# Reading a nanobody–CutA interface, one mutant at a time

The target was the divalent-cation tolerance protein CutA from Tepidimonas charontis.

Target sequence: MRLDPPNPSDPPGASIVVVLTTVAQRQQAQTLARALVEQRLAACAQIDAIESVYHWDGALQQEPEYRLWLKTTAERVPAAVAALRAQHPYTLPQIVVLAAQASTDYARWVGAQVQP

Starting nanobody, numbered sequentially along the chain: DVQLVESGGGSVQAGGSLRLSCAASGRTSSLHMMAWFRQAPGKEREFVVAILLQLNFISYADSVKGRFTISVDNAKDTVYLQMNSLKPEDTAVYYCAAYDLFSESGPVPGYWGLGTQVTVSS

This is the structural model for those sequences.
């Protein structure tokens, strides 16, 4: 697959990276969120309660979970993913990376917060 | 394992251009992200640009936006950095980095090249 870079004339400073993960308990989400923000691996970590439906071991599962939205930058993604994997309570954690457009001021703020 | 070899460095006068290459070999299909960093003498290594390969998403450091352009040749497993309007403060050793973000074992491995020198004179 061929990848083309964005046009150089695209709006400046409007890009962030969002890392998503899920955990079973609210306290686990809070612990991860604090750890990632304190280590400057995410500028912001948002938690929401969700319901997950999926197949596992041949049976349909439906259970409550908590999802983290970690706002960060491409530069910090490898460290953020590494920290999530090291601290995650699941054996097979969901870790999803999304590219996102953001307002210029917000993207700049995010970048400033994740400087080591 | 992944091996990275940078090339294309050299000396130019301010305002000039250079094109760096980073050729990847080995298990390159497992890579999710590639990046360029640079290190000037006596300074810490500094982020320049990253590309998230499967997302076609590129993020430039503010200091190089509008002057540097990253591109990928998937057929050659090679990433390029086109550096235009070069300034003396761009003088550094430029390093290519690559990441297998979702490796099944161990920490997220970062692979690094040995670097290529870029010198921009006044």
């Amino acid at each position: 697959m061929r990848l083309d870079p964005p046009n150089p004339s695209d709006p400046p400073g409007a890009s962030i990276v969002v890392v998503l993960t899920t955990v079973a308990q609210r306290q686990q989400a809070q612990t991860l969120a604090r750890a990632l923000v304190e280590q400057r691996l995410a500028a912001c970590a948002q938690i929401d309660a969700i319901e997950s439906v999926y197949h596992w071991d041949g049976a349909l599962q439906q259970e409550p979970e908590y999802r983290l939205w970690l706002k960060t930058t491409a530069e910090r993604v490898p460290a953020a993913v590494a920290a999530l994997r090291a601290q995650h309570p699941y054996t097979l954690p969901q870790i999803v990376v999304l590219a996102a457009q953001a307002s210029t001021d917000y993207a700049r703020w995010v970048g400033a917060q994740v400087q080591p | 394992d992944v091996q990275l070899v940078e090339s294309g460095g050299g000396s130019v006068q301010a305002g000039g251009s250079l094109r760096l290459s980073c050729a990847a070999s080995g298990r390159t299909s497992s890579l999710h992200m590639m990046a360029w960093f640079r290190q000037a003498p006596g300074k810490e290594r500094e982020f320049v640009v990253a590309i998230l390969l499967q997302l076609n998403f590129i993020s430039y450091a503010d200091s190089v936006k509008g002057r540097f352009t990253i591109s990928v040749d998937n057929a050659k497993d090679t990433v390029y950095l086109q550096m235009n309007s070069l300034k003396p403060e761009d003088t550094a050793v430029y390093y290519c980095a690559a990441y297998d973000l979702f490796s099944e074992s161990g920490p997220v491995p970062g692979y690094w090249g040995l670097g290529t020198q870029v010198t921009v004179s006044s």

Every structure and effect described here came from computer prediction, and none was confirmed by experiment.

## CDR3 near the target's Arg85

The first mutant carried p.Pro107Val, replacing a CDR3 proline that only grazed the target's Arg85. The prediction flagged a possible affinity gain, and this mutant became the parent sequence. Valine hardly reached Arg85 either, but two contacts appeared nearby: the backbone of the binder's Leu101 hydrogen-bonded to Arg85, and the binder's Val108 packed against the target's Pro78. Proline restricts the backbone, so removing it may have let the loop settle more snugly.

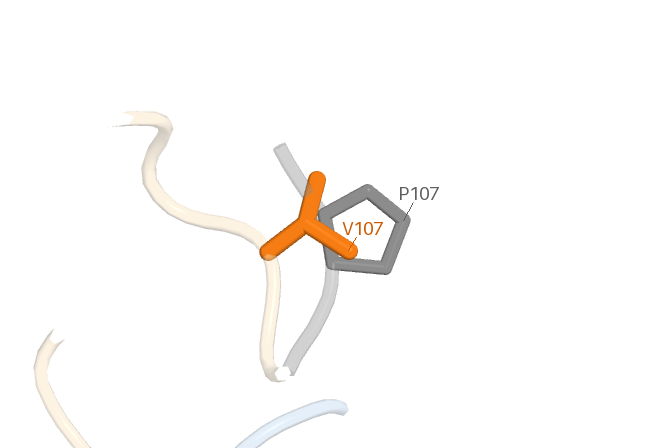
The p.Pro107Val site, with no target residue near enough to draw; close-ups show the old side chain in gray, the new one in orange and target residues in blue. Throughout, dashed lines are the polar contacts of just the one model drawn; a bond that most other predictions lack is treated as absent in the text.

Two positions along, p.Pro109Lys replaced a proline with no stable target contact. For this binder, the substitution was predicted to help binding, and it joined the parent sequence. Lysine made no lasting contact either, so the contacts did not explain the gain, although a change in loop flexibility was again possible.

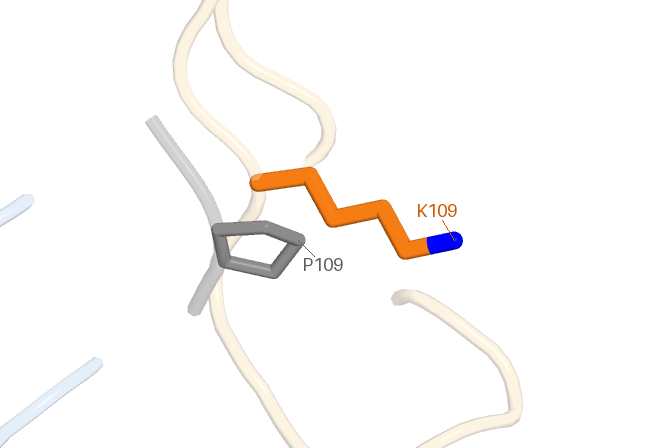
The p.Pro109Lys site, with no target residue close enough to show.

## CDR2 and CDR3 around the interface

In CDR2, p.Ile58Arg changed a residue that had rested on the target's Pro5 and Pro6 in the starting design but had no steady partner in the parent sequence. Once it was introduced, the nanobody was predicted to be neither a tighter nor a weaker binder, and isoleucine stayed. Arginine also found no steady partner, which probably explained why such different chemistry mattered so little.

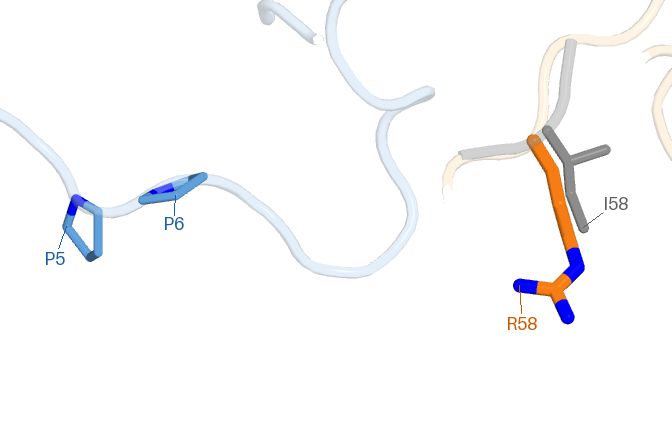
The p.Ile58Arg substitution with the target's Pro5 and Pro6.

The substitution p.Gly106Trp replaced a CDR3 glycine whose backbone hydrogen-bonded to the target's Arg85. This variant was modelled as a worse binder than the parent sequence and was dropped. Tryptophan kept the hydrogen bond and added packing against the target's Arg85 and Leu92, so extra contact was no guarantee of a better design. Glycine permits backbone shapes that other residues find costly, and the loop may have depended on that freedom.

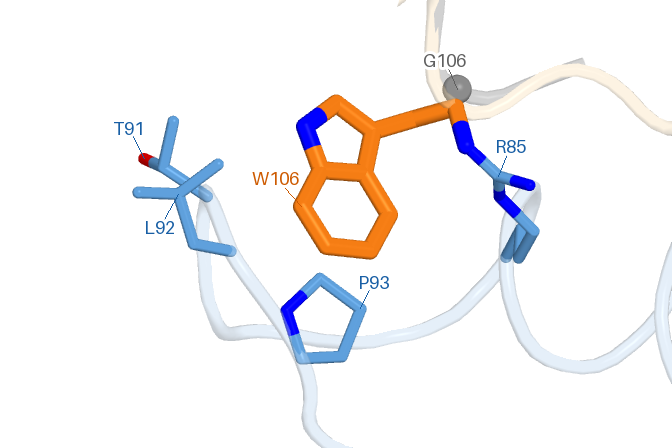
The p.Gly106Trp substitution with the target's Arg85, Thr91, Leu92 and Pro93.

Next came p.Ala50Ile/p.Phe102Asp. In the parent sequence, Ala50 of CDR2 brushed the target's Ala74, while Phe102 of CDR3 lay against the target's Ile95. The mutant complex was predicted to bind far less tightly, and neither substitution was kept.

The nanobody shifted on the target. Its Ile50 packed against the target's Ala74 and Pro78, while its Asp102 made only glancing contact with Arg85. The binder's Leu101 moved from the target's Val77 and Pro78 to Val81, and its Gly106 lost the bond to Arg85. The binder's Met33 and Phe57 picked up the target's Val77 and Ala74, respectively. A carboxylate is a poor partner for a hydrophobic patch, but the larger residue at position 50 could also have displaced the binder.

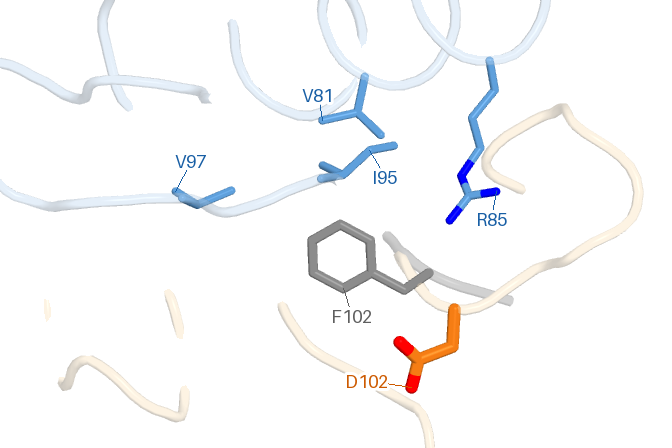
The p.Phe102Asp substitution with the target's Val81, Arg85, Ile95 and Val97.

The mutant p.Ile58Arg/p.Ser105Gly changed the unengaged CDR2 isoleucine together with a CDR3 serine that skimmed the target's Arg85. Predicted binding was preserved, and the parent sequence stood. Arg58 came lightly against the target's Asn7 and Asp10, and Gly105 had no stable contact. A backbone hydrogen bond to Arg85 passed from the binder's Gly106 to its Val107, so the loop seemed to have traded one bond for a similar one.

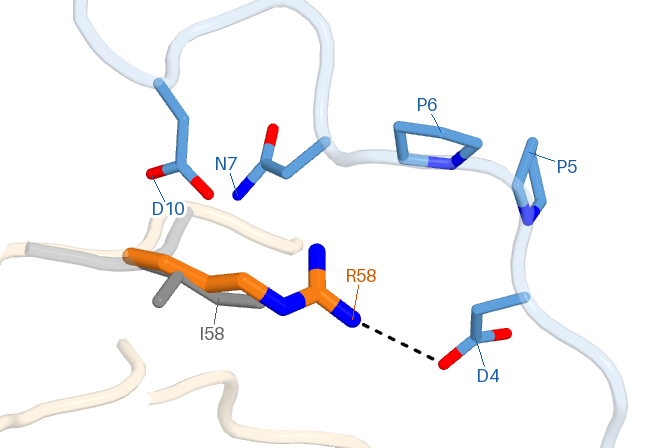
The p.Ile58Arg substitution with the target's Asp4, Pro5, Pro6, Asn7 and Asp10.

## CDR1 and the hydrophobic stretch of CDR3

In CDR1, p.Leu31Ile altered a residue with no consistent target contact. The prediction flagged it as probably having no effect on affinity, and it was not carried forward. Isoleucine was equally unengaged, and exchanging similar side chains there likely gave the interface little to respond to.

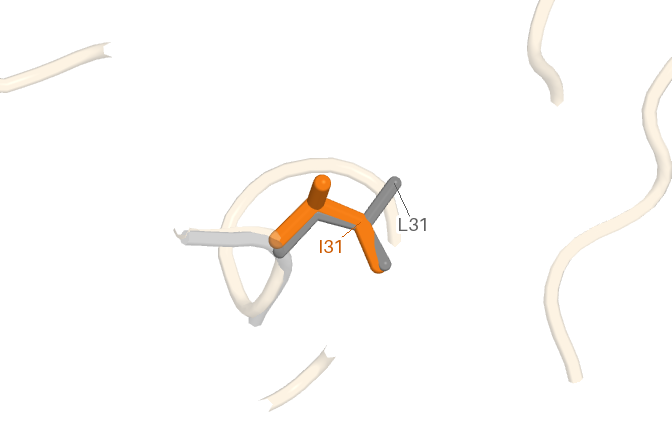
The p.Leu31Ile site, with no target residue within drawing range.

The substitution p.Leu101Val shortened a CDR3 residue that packed against Val77 and Pro78 on the target's helix and hydrogen-bonded to Arg85 through its backbone. It was predicted to hinder binding severely, so leucine stayed. Valine lost all of those interactions and rested on the target's Val81 instead. Hydrophobicity alone was evidently insufficient: valine is shorter and branches closer to the backbone, and it probably could not fill the same space.

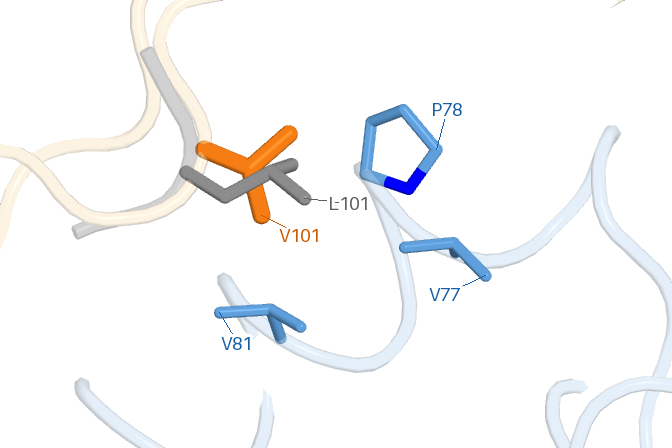
The p.Leu101Val substitution with the target's Val77, Pro78 and Val81.

Next door, p.Phe102Lys replaced the ring that sat on the target's Ile95. With it, the nanobody became a far weaker binder in the prediction, and the mutant was discarded. It could not be placed on the target with confidence, leaving no reliable new contacts to read. A flexible, charged side chain was presumably a poor substitute for a ring on this nonpolar surface.

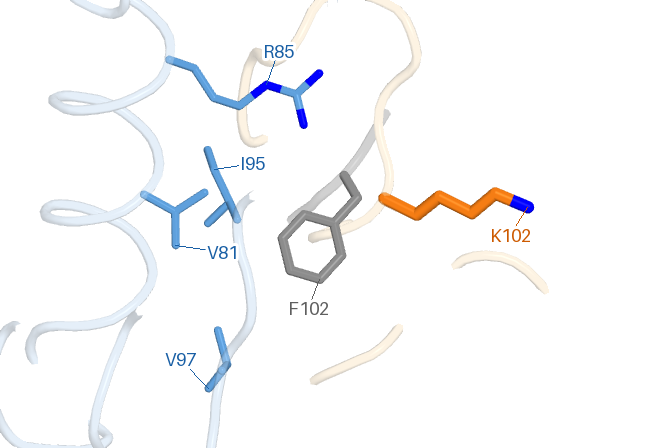
The p.Phe102Lys variant overlaid on the parent sequence's pose, with the target's Val81, Arg85, Ile95 and Val97.

The mutant p.Phe102Val exchanged the same ring, the partner of the target's Ile95, for a small hydrophobic side chain. It was modelled as a much worse binder than the parent sequence, and phenylalanine remained. Again, no trustworthy binding pose emerged. Since valine is uncharged, charge could not be the whole story at this position. The simplest inference from all three replacements was that the site needed a large nonpolar surface.

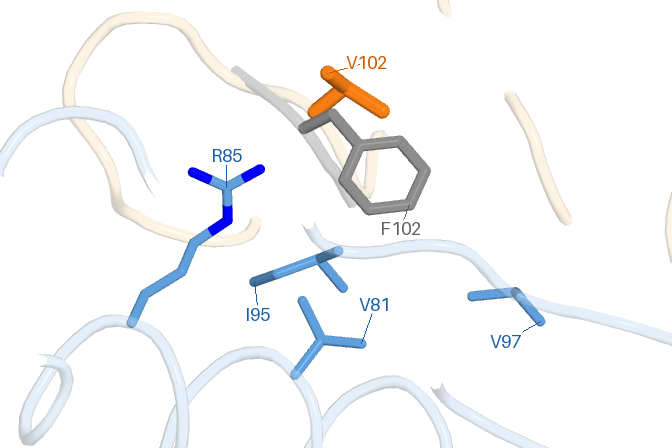
The p.Phe102Val substitution with the target's Val81, Arg85, Ile95 and Val97.

## CDR1 and CDR2 around the target's Ala74

In CDR1, p.Met33Phe replaced a methionine that leaned on the target's Pro78. The resulting complex was predicted to bind less tightly than the parent sequence did, and the substitution was set aside. Phenylalanine touched both Ala74 and Pro78 on the target, but the binder's Val108 lost its own contact with Pro78. The rigid ring may have crowded a spot where flexible methionine fitted easily.

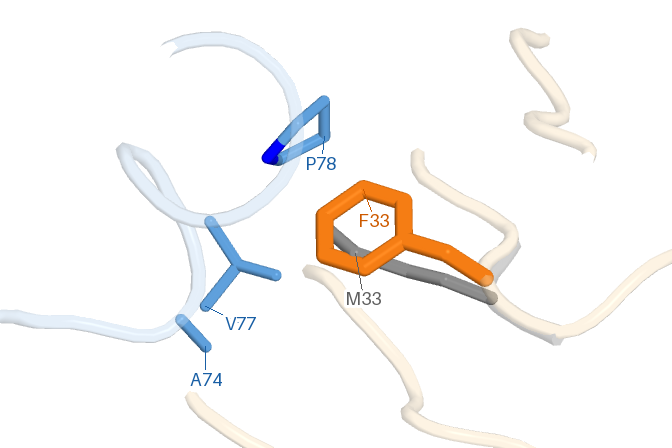
The p.Met33Phe substitution with the target's Ala74, Val77 and Pro78.

In CDR2, p.Leu52Tyr enlarged a residue that only just reached the target's strand residues Val17 and Val97. Computed binding was about the same, and leucine stayed. Tyrosine packed against the target's Ala74 and Val77 and hydrogen-bonded to the Ala74 backbone. Meanwhile, the binder's Leu101 lost contact with Val77 and its Val108 with Pro78, so gains in CDR2 apparently cancelled against losses in CDR3.

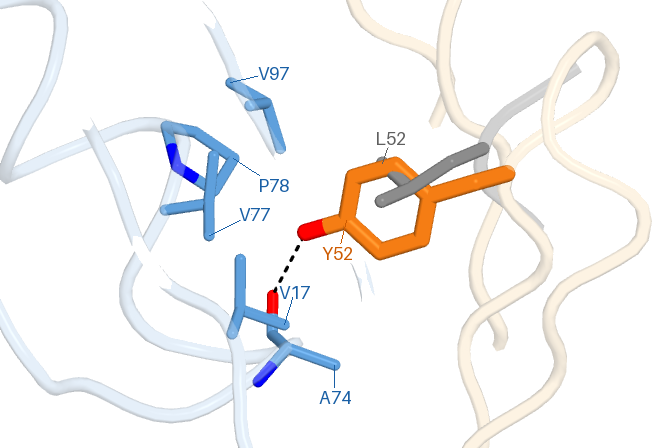
The p.Leu52Tyr substitution with the target's Val17, Ala74, Val77, Pro78 and Val97.

The mutant p.Met33Tyr revisited the CDR1 methionine resting on the target's Pro78. The prediction flagged little or no change in affinity, and methionine was retained. Tyrosine packed against the target's Ala74, Val77 and Pro78 and formed a hydrogen bond to the Ala74 backbone. Like phenylalanine, it cost the binder's Val108 its contact with Pro78, but the new bond and broader packing may have repaid that cost.

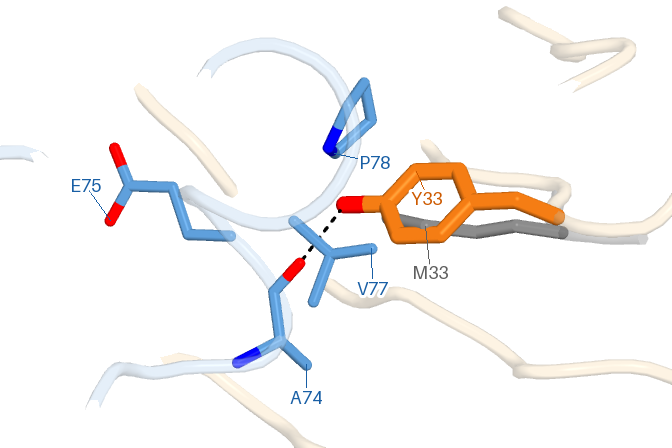
The p.Met33Tyr substitution with the target's Ala74, Glu75, Val77 and Pro78.

The substitution p.Leu53Asp placed a negative charge at a CDR2 position with no lasting target contact. It was expected to hinder binding and was not kept. Aspartate had no steady partner either, and the binder's Leu55 gained packing against the target's Val97. The contacts did not account for the loss, though leucine may have supported the loop's shape.

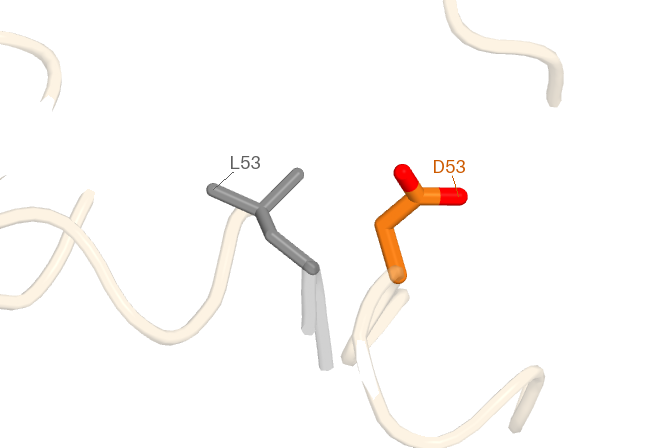
The p.Leu53Asp site, with no target residue near enough to appear.

In p.Met34Val/p.Leu52Phe, a CDR1 methionine with no steady target contact changed along with the CDR2 leucine that grazed the target's Val17 and Val97. With both introduced, the nanobody was predicted to be a tighter binder, and it became the parent sequence.

Val34 stayed clear of the target, while Phe52 packed against the target's Val17, Ala74 and Val77, bridging strand and helix. Unlike the tyrosine mutant, this one gave up no contacts elsewhere. A ring without a hydroxyl may have suited that nonpolar groove, but neither substitution was tested alone, so the gain belonged to the pair.

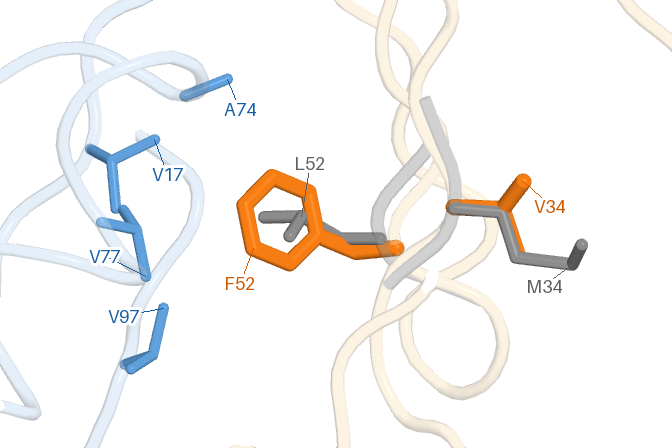
The p.Met34Val/p.Leu52Phe mutant with the target's Val17, Ala74, Val77 and Val97.

Farther along CDR2, p.Ser59Tyr replaced a serine in faint contact with the target's Ala74. The variant was computed to be a worse binder than the parent sequence and was dropped. Tyrosine packed against the target's Ser15, Thr73 and Ala74, so lost contacts did not explain the result. The ring may have been too bulky for this partly polar spot.

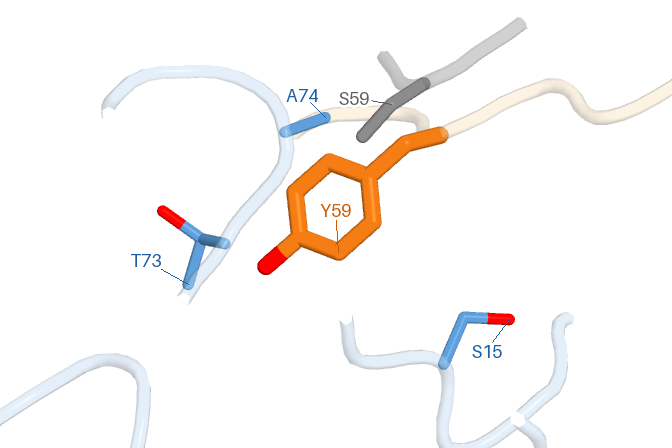
The p.Ser59Tyr substitution with the target's Ser15, Thr73 and Ala74.

## The whole interface

The best design overall carried p.Met34Val/p.Leu52Phe/p.Pro107Val/p.Pro109Lys. It was predicted to bind far better than the starting nanobody, with moderate confidence in the modelled interface.

Final sequence: DVQLVESGGGSVQAGGSLRLSCAASGRTSSLHMVAWFRQAPGKEREFVVAIFLQLNFISYADSVKGRFTISVDNAKDTVYLQMNSLKPEDTAVYYCAAYDLFSESGVVKGYWGLGTQVTVSS

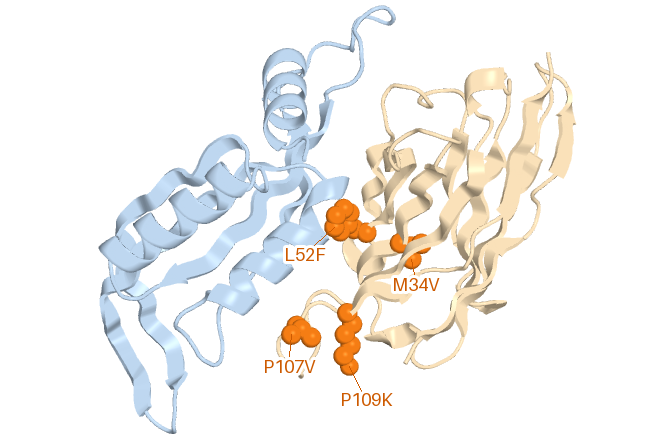
The final complex, with the target in pale blue, the binder in pale orange and side chains that differ from the start as orange spheres.

The predictions favored a binder that covered CutA's helix and neighboring strands with well-fitted nonpolar side chains. The most sensitive binder positions were Leu101, which needed leucine's reach toward the target's Val77 and Pro78, and Phe102, whose large ring lay on the target's Val81 and Ile95. The binder's Phe52, introduced with Val34, linked the target's Val17 to Ala74 and Val77.

Around that core, the binder's Met33 and Tyr99 shared the target's Pro78, and its Val108 covered Val81 and Ala82. Its Phe57 rested on the target's Ser15, Val17 and Ala99, and its framework Phe47 on Glu75. The target's Arg85 was held by the backbones of the binder's Leu101, Ser103 and Gly106, in a loop that fared better with valine and lysine than with proline at 107 and 109.

On the binder, the predictions argued against shortening Leu101, making position 102 small or charged, placing aspartate at 53, or introducing phenylalanine at 33, tyrosine at 59 or tryptophan at 106. They favored keeping the existing CDR3 contacts intact over adding bulk simply to touch more of the target.